# A nanobody interface with a Bacillus MaoC family dehydratase

The target is a MaoC family dehydratase from Bacillus, and the sequence used here may be a single domain of the protein. Its binding site is largely helical, mixes nonpolar and charged side chains, and is bordered by strands and loops.

Target sequence: MKTSEVSIIFHQTDVTEFMKVMSDPNPIYQSVEAAKNFGFKTMPLPPTMPLVAYKLLNLPWQLTEPILHRKQECSYHQTMYIGETYKAHIYLTEHTERKGFYLVKQSLVIVDMQGKLCFEGNYQIVCGGVI

Starting nanobody (VHH): DVQLVESGGGLVNPGGSLRLSCAASGRTDSIIAAGWFRQAPGKEREFVVAIMFLFGGDDAVSLEGRFTISRDNAKNTVYLQINSLRPEDTAVYYCASVGLYTTDGSGSLTFKSYWGQGTLVTVSS

This is the structural model for those sequences.
């Protein structure tokens, strides 16, 4: 099962608000000049920020109680940049029943406008059901 | 919007421990991260610890191991556990959060930060 694809942009003002609380002082998130001095094209997206896309996608499935998150893995395949457009969707890729519970894998996938993979966030979940 | 109220501050002895609470009200379902900051008299505000509220689990970032952040989602409350207290930990401690808003599903994001009024922690000598 998968969500519809959503276009997303992380604007500088939004990154700044997020970083007020998460407090990463790295200058590459604060100026284009600093980012270029470290070899980036422009200011890169902070590494935790792609996971926010989970909040933007409407899941066509529902996981039922009890819900236990076993494992989270993130893979970074290309640098993502502040102010650039990306496309995101979520897959539900595995569905295995074990002893009256379900083991599922839920994956956030973000690609650039050419369809090239940028980010993958994978979650292994034990739950009561999938509807 | 979101209102944050800190509690649990007070006078403690060196080497002791203290747990601060930050209760959130209002549009708490919009919150995606929370953190703790502190400001001692005559000093700039200093980052202490933060936690990101992820679908599938929470990630925490801490200044050092004496500070631990945790969350009780059912109570809309975030906690700061301070261990091995030192006189230099004396400060007003502030809770902060950031909320995520979308206007109509267009993929546009709006972030807004919120701050509490603070709770005073005094470590005696």
């Amino acid at each position: 099962m998968k969500t519809s694809e959503v276009s997303i942009i992380f604007h500088q003002t939004d990154v700044t608000e997020f970083m007020k609380v998460m407090s990463d002082p790295n200058p590459i998130y604060q100026s284009v000049e600093a980012a270029k001095n470290f070899g980036f094209k422009t200011m890169p997206l902070p590494p935790t920020m792609p996971l926010v896309a989970y909040k933007l996608l409407n899941l066509p499935w529902q996981l039922t109680e009890p819900i236990l998150h076993r494992k989270q893995e993130c893979s970074y395949h290309q640098t993502m940049y502040i102010g650039e457009t990306y496309k995101a969707h979520i897959y539900l890729t595995e569905h295995t029943e074990r002893k009256g519970f379900y083991l599922v894998k839920q994956s956030l996938v973000i690609v650039d406008m050419q369809g090239k993979l940028c980010f993958e966030g994978n979650y292994q979940i034990v739950c009561g059901g999938v509807i | 919007d979101v209102q944050l109220v800190e509690s649990g501050g007070g006078l403690v002895n060196p080497g002791g421990s203290l747990r601060l609470s930050c209760a959130a009200s209002g549009r708490t379902d919009s919150i995606i991260a929370a953190g703790w900051f502190r400001q001692a008299p005559g000093k700039e505000r200093e980052f202490v610890v933060a936690i990101m509220f992820l679908f599938g689990g929470d990630d925490a970032v801490s200044l050092e191991g004496r500070f631990t952040i945790s969350r009780d989602n059912a109570k809309n409350t975030v906690y700061l556990q301070i261990n091995s207290l030192r006189p230099e930990d004396t400060a007003v401690y502030y809770c902060a959060s950031v909320g995520l808003y979308t206007t109509d599903g267009s993929g546009s994001l709006t972030f807004k930060s919120y701050w509490g009024q603070g709770t005073l922690v005094t470590v005696s000598s």

Residues are numbered sequentially along each chain, not by an antibody scheme. All structures are computed rather than measured, and each change in binding reflects how a structure prediction model judges that variant's interface.

At the outset, the nanobody's CDR1 and CDR2 lie against target residues including F18, M22, L51 and K55. Its framework meets target V21 and S23, while CDR3 reaches across target F10, D14, E17 and L56. Every mutation is made in the nanobody, and each variant is compared with the working design, the best obtained up to that point.

## CDR3 at the D14 helix, and the CDR2 loop

For F111H in CDR3, the prediction is that binding is sharply down. The original phenylalanine packs against target D14, E17, F18, M49 and V52, and its backbone hydrogen-bonds to D14. With histidine, the model cannot place the nanobody reliably. A more polar ring probably suits the nonpolar surface of F18, M49 and V52 poorly, and the mutation is dropped.

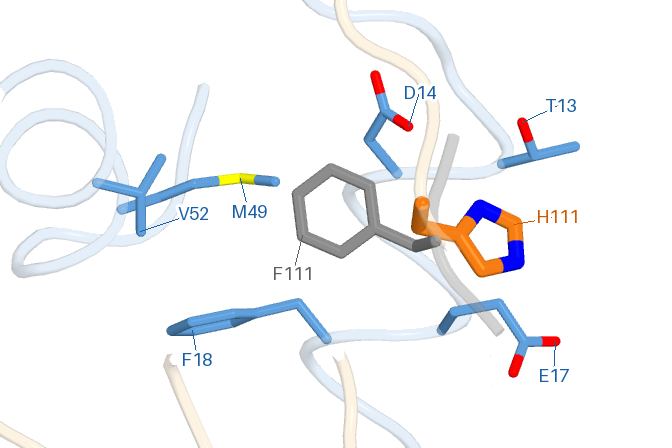
F111H with target D14, E17, F18, M49 and V52; in the close-ups, the old side chain is gray, the new one orange and the target's residues blue. The close-ups each come from a single predicted structure, whose polar contacts are dashed; the text follows the consensus of the predictions, so the two can differ.

With F53L in place in CDR2, predicted binding rises. Neither phenylalanine nor leucine keeps steady contact with the target, so the contacts do not explain the gain. An indirect effect on the loop is possible, since the neighbouring M52 and L54 both touch the target. F53L enters the working design.

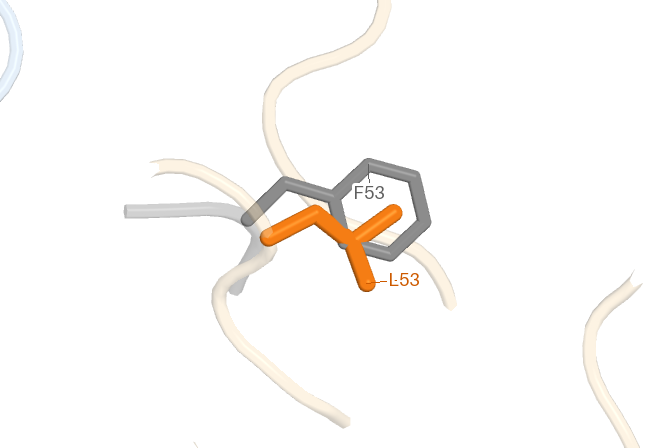
F53L, with no target residue near enough to be drawn.

The model indicates that D29Y in CDR1, together with G57A in CDR2, weakens the interface. Position 29 keeps its backbone hydrogen bond to target K55, and A57 packs against target Q72, which glycine only grazes. Nanobody D59 gains contact with target T48, while nanobody F55 loses target Y123. Removing a negative charge near K55 could be costly, but the two mutations cannot be separated, and neither is kept.

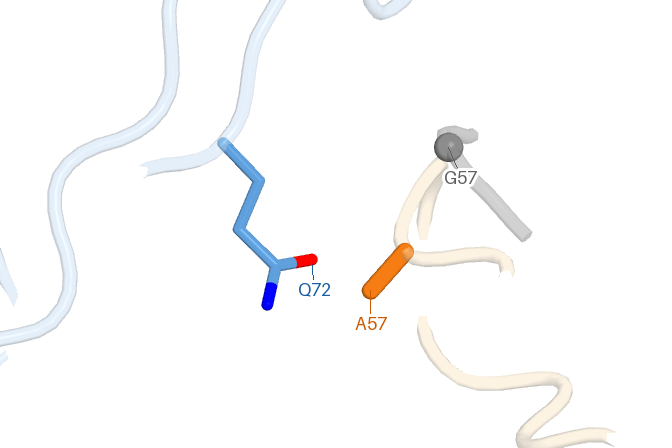
G57A beside target Q72.

For G57L alone, the forecast is essentially flat binding. Leucine reaches target H69 and Q72, well beyond the glycine's marginal contact. This edge of the site evidently has room for a larger side chain but offers little in return, which casts some suspicion on D29Y in the preceding pair. Glycine stays.

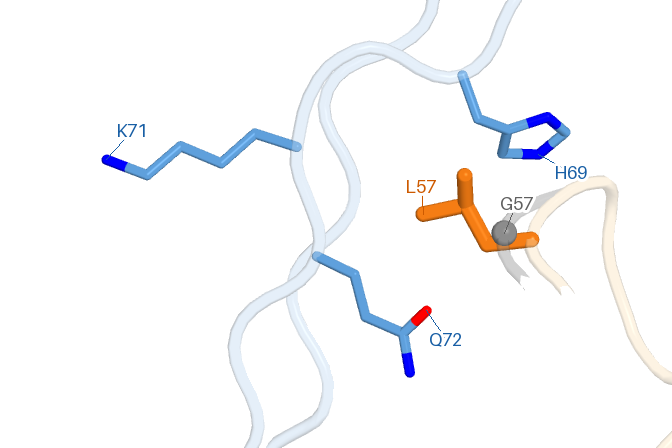
G57L with target H69, K71 and Q72.

## Contacts around target V21, K55 and F18

With G35W in CDR1, predicted binding falls steeply. Glycine lies just within reach of target V21, and the tryptophan variant yields no dependable complex. Nanobody A33 and F37 already pack against this stretch of the target, so a bulky indole probably has nowhere to go. The mutation is discarded.

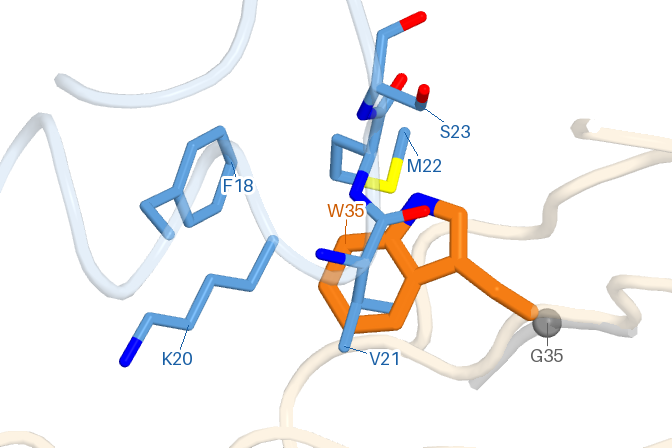
G35W laid onto the earlier design's pose, with target F18, K20, V21, M22 and S23.

According to the model, L100R in CDR3 weakens the interface. Leucine packs against target V52 and K55, whereas arginine gives up that packing for a hydrogen bond to the K55 backbone. The backbone bond from nanobody F111 to target D14, which comes and goes among these models, also reappears. The polar gains seem not to repay the lost packing and the positive charge placed beside a lysine, so L100 is retained.

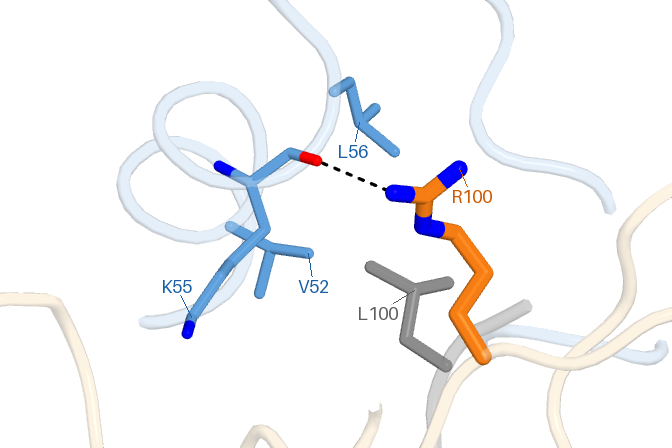
L100R with target V52, K55 and L56.

For D58N in CDR2 combined with F111L in CDR3, predicted binding is up. Position 58 has no persistent target contact in either form. L111 packs against target D14 and F18 and makes the backbone hydrogen bond to D14, but gives up the phenylalanine's contacts with E17, M49 and V52. Nanobody I32 also loses target F18. A smaller nonpolar side chain may let the backbone settle against D14, although the gain cannot be assigned to either mutation. Both are carried forward.

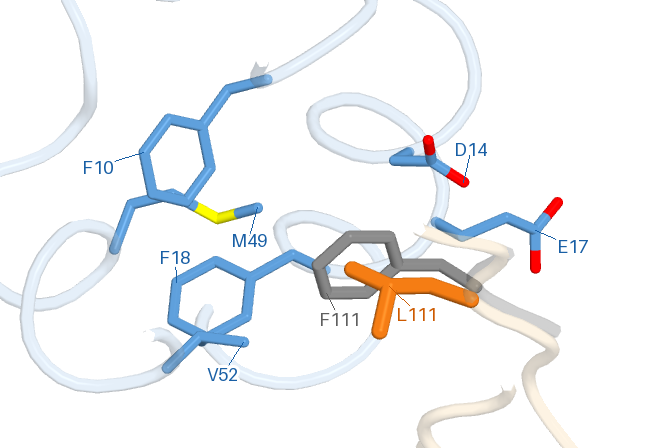
F111L with target D14, E17, F18, M49 and V52.

With L54F in CDR2, computed binding falls. Leucine packs against target L51 and K55, and phenylalanine keeps these contacts while adding V52. The extra contact does not account for a loss, but a rigid ring may fit this helical surface less comfortably than a branched aliphatic chain. L54 remains.

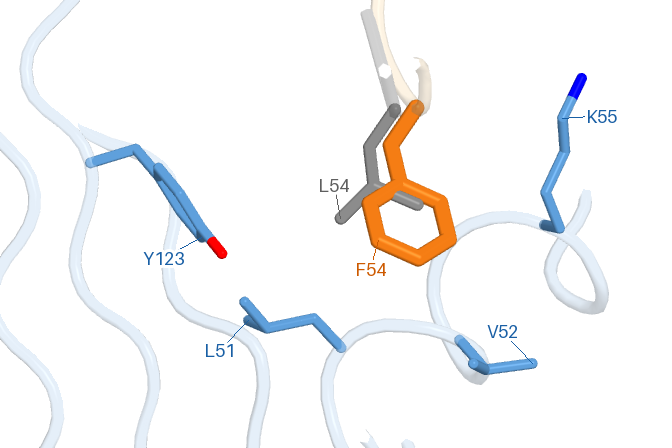
L54F with target L51, V52, K55 and Y123.

## The polar contact at E17 and the strand edge

The model finds that S113Q in CDR3 greatly weakens the interface. Serine hydrogen-bonds to target E17 through both backbone and side chain, and packs against K20. Glutamine keeps only the K20 contact, and nanobody L111 loses its backbone bond to target D14.

New contacts do not compensate: nanobody L54 meets target Y54, L111 meets E17, and nanobody N58 forms a backbone hydrogen bond with target I67. The short serine probably holds CDR3 at a distance from the helix that a longer polar side chain cannot reproduce. It is retained.

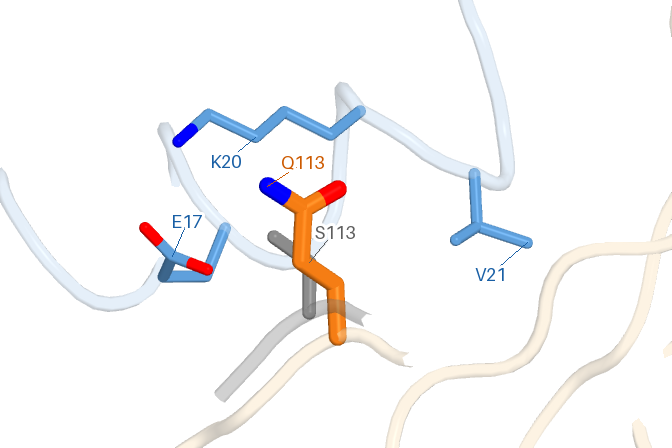
S113Q with target E17, K20 and V21.

For F55R with G56S, both in CDR2, the prediction is little change in binding. Arginine packs against the same target residues as phenylalanine, namely Y54, H69 and Y123, perhaps because its long chain and flat guanidinium group can stand in for a ring. S56, like glycine, only brushes the target strand around H69. Elsewhere, nanobody D29 gains a backbone bond to target K55, and L111 and S113 gain packing on target E17, while L111 loses its bond to D14. The pair is not adopted.

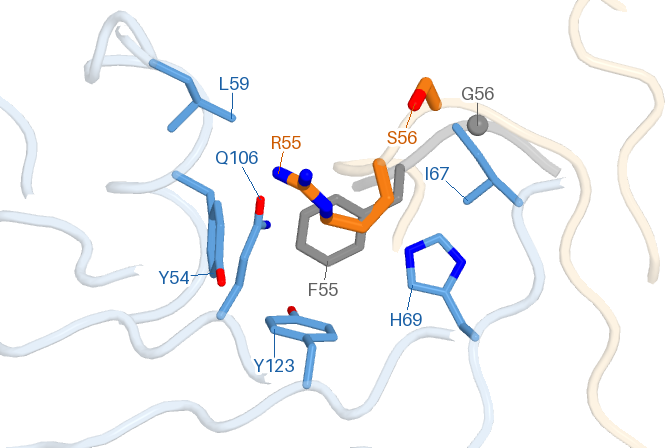
F55R and G56S with target Y54, I67, H69 and Y123.

## CDR3 between target F10 and K20

With A33M in CDR1 and L111N in CDR3, predicted binding drops sharply. In the working design, A33 packs against target M22 and L111 against D14 and F18, but the variant has no credible bound arrangement. Methionine may crowd M22, and asparagine may repeat the polarity problem suspected for histidine. Either could suffice, and both are dropped.

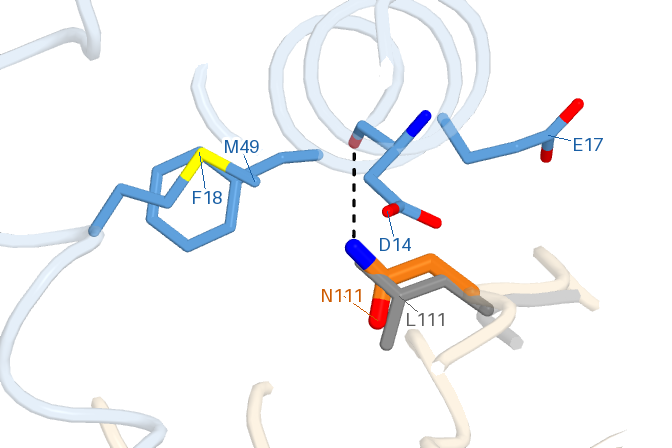
L111N with target D14, E17, F18 and M49.

In the model, I51V in CDR2 together with L109F in CDR3 strengthens the interface. Position 51 remains at the fringe of target M22. F109 preserves the leucine's contacts with target F10, D14 and L56 and extends to V52. Fuller coverage of this mostly nonpolar patch is a plausible explanation, though the pairing leaves it unproven. Both mutations join the working design.

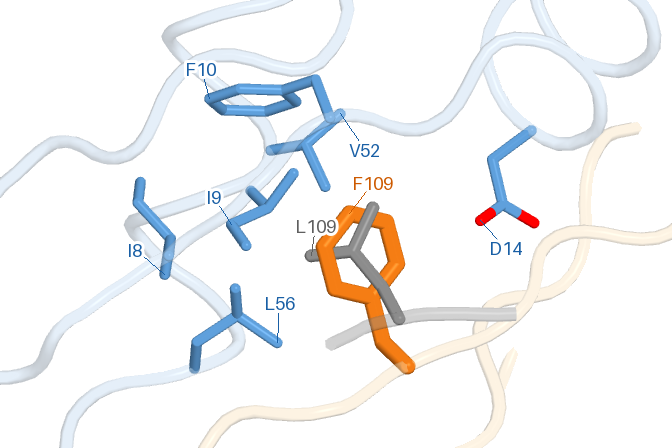
L109F with target F10, D14, V52 and L56.

For T110I with K112R, both in CDR3, computed binding is about flat. Before and after, position 110 scarcely meets target D14 and position 112 scarcely meets E17. These side chains probably face away from the main contact surface, unlike their neighbours at 109, 111 and 113. The working design is unchanged.

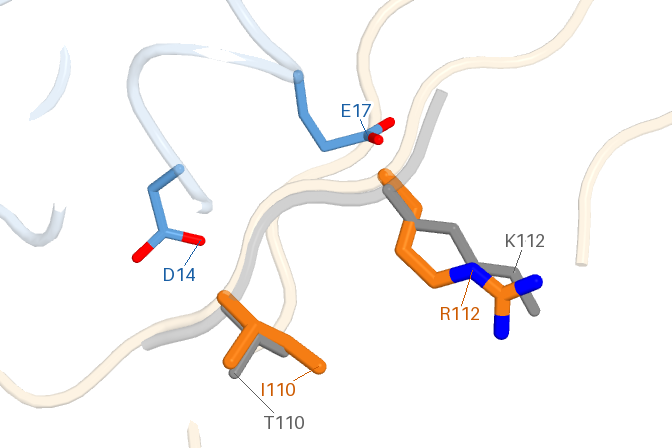
T110I and K112R with target D14 and E17.

With L111F and S113K in CDR3, predicted binding falls a long way. F111 recovers packing on target M49 and V52 but lacks the backbone bond to D14. K113 loses the serine's hydrogen bonds to target E17 and packs against V21 and K20, bringing like charges together. Added packing of nanobody I32 on target F18, and of L100 on V52, does not rescue the variant. Since earlier designs accommodate F111 and S113Q alone is very damaging, lysine is the likelier cause. Neither mutation is kept.

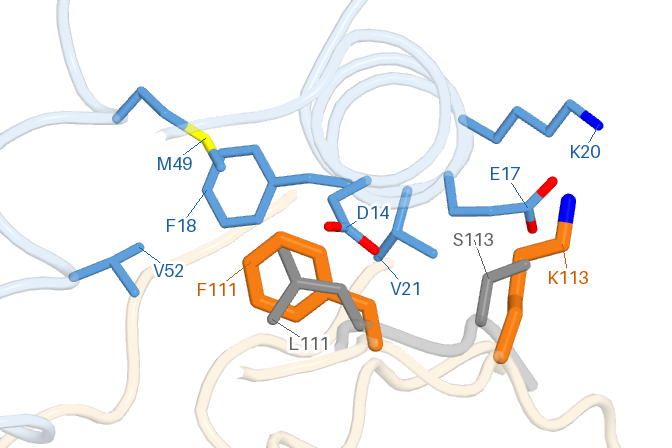
L111F and S113K with target D14, E17, F18, K20, M49 and V52.

## Positions around target M22 and V52

The model suggests that V51Y in CDR2, with K112R in CDR3, leaves the interface about as strong as before. Tyrosine makes only glancing contact with target M22, as valine does, and position 112 stays peripheral to target E17. Nanobody I32 loses target V52 at no apparent cost. Position 51 thus seems fairly indifferent to size, and the pair is not taken up.

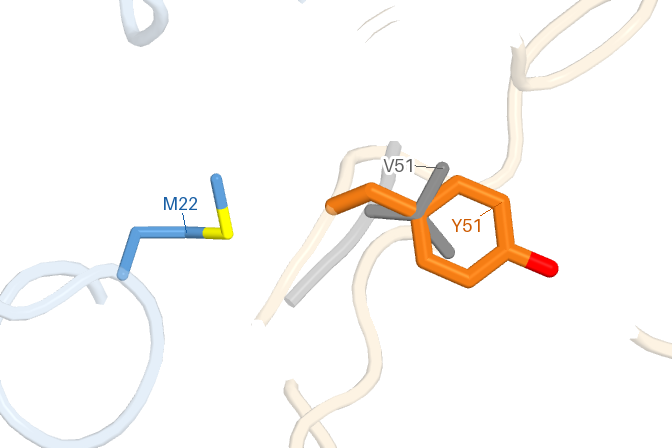
V51Y beside target M22.

For A34Y in CDR1 with L111R in CDR3, predicted binding is far down. A34 lies at the edge of target V21, while L111 packs on F18 and bonds to D14 through its backbone. The variant gives no trustworthy placement. Arginine might seem a natural partner for the acidic D14 and E17, but it would also put a charge against F18, and tyrosine may disturb the nanobody's own packing. The effects cannot be disentangled, and both mutations are dropped.

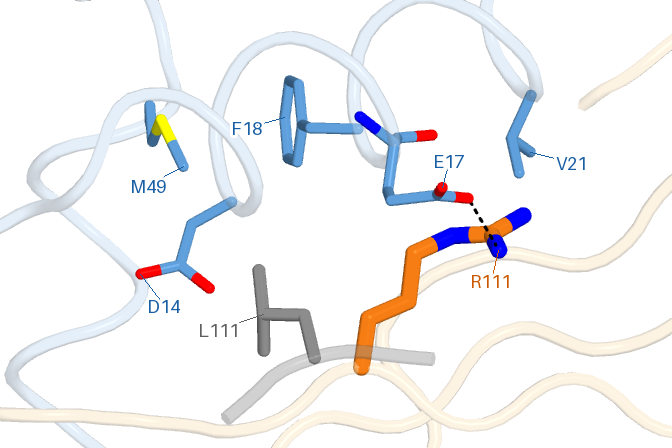
L111R with target D14, E17, F18 and M49.

With L100I and F109L in CDR3, modelled binding falls. I100 retains target K55 but loses L56, and L109 keeps F10, D14 and L56 but loses V52. Nanobody V98 gains contact with target F18. Both mutations thin the coverage of the helix bearing V52 and L56, so either may contribute. L100 and F109 stay.

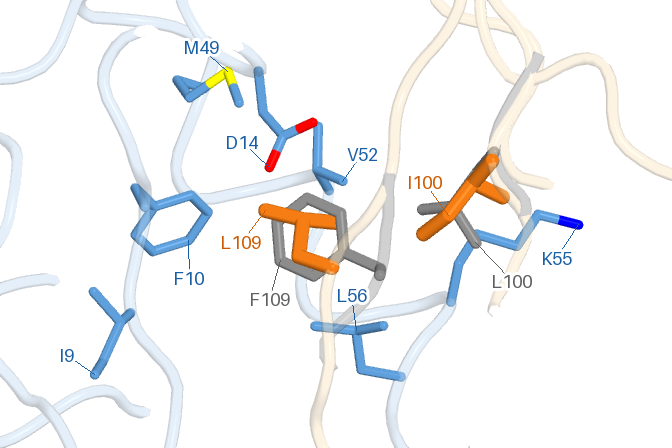
L100I and F109L with target F10, D14, V52, K55 and L56.

The model predicts that M52W in CDR2, with G107Y in CDR3, severely weakens the interface. Methionine packs against target F18, M22, T48 and L51. Tryptophan keeps F18 and T48, adds V52 and a hydrogen bond to T48, but loses M22 and L51. Y107 packs on target S7, where glycine skims V6, S7, I8 and L56.

The disturbance spreads: nanobody L54 loses target L51, A96 loses V21, and L100 trades L56 for V52, although D29 gains a backbone bond to target K55. One or both large rings probably displace the nanobody, and neither is kept.

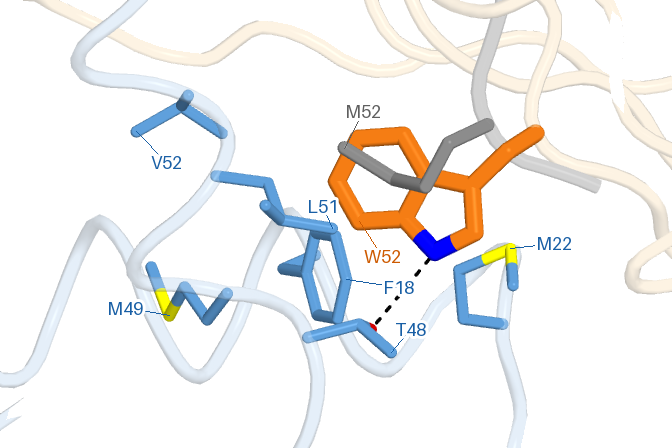
M52W with target F18, M22, T48, L51 and V52.

## The resulting design and what the target favors

The best design overall carries I51V, F53L, D58N, L109F and F111L. Its predicted binding is far better than that of the starting nanobody, and its interface is modelled with confidence.

Final sequence: DVQLVESGGGLVNPGGSLRLSCAASGRTDSIIAAGWFRQAPGKEREFVVAVMLLFGGNDAVSLEGRFTISRDNAKNTVYLQINSLRPEDTAVYYCASVGLYTTDGSGSFTLKSYWGQGTLVTVSS

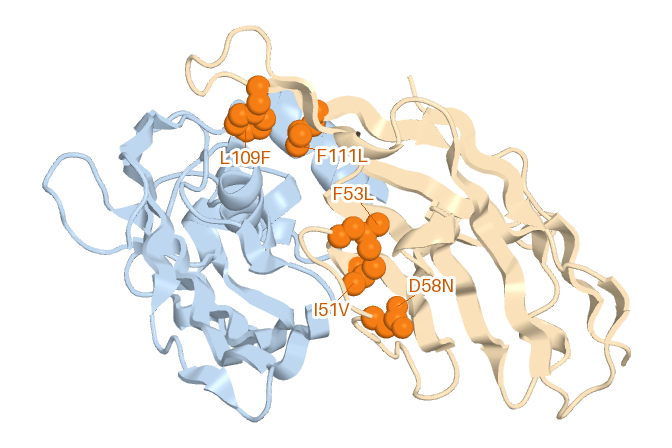
The whole final complex, with the target in pale blue, the nanobody in pale orange and the side chains that differ from the start as orange spheres.

The predictions favor a nonpolar core secured by precise hydrogen bonds. In CDR3, they favor phenylalanine at 109 over target F10, V52 and L56, leucine at 100 against K55 and L56, and a nonpolar residue at 111 against F18. Leucine fills that role in the best design, with its backbone bonded to D14. Position 113 appears to need the short serine, which bonds to target E17.

In CDR2, the favored side chains are the flexible M52, among target F18, M22, T48 and L51, and the aliphatic L54 on L51. Leucine is preferred to phenylalanine at 53, despite making no steady contact. Nanobody A33, F37, F47 and A50 cover target V21 to S23, although their individual contributions are not isolated. Positions 51, 55 to 57, 110 and 112 appear more permissive.

The predictions disfavor polar or charged side chains at 100 and 111, longer ones at 113, and aromatic bulk at 35 and 54. Variants with larger residues at 33, 34, 52 or 107 also fare badly, though only in combination with other mutations. Added contacts do not reliably improve predicted binding, particularly when they come at the expense of the nonpolar packing or the hydrogen bonds to target E17.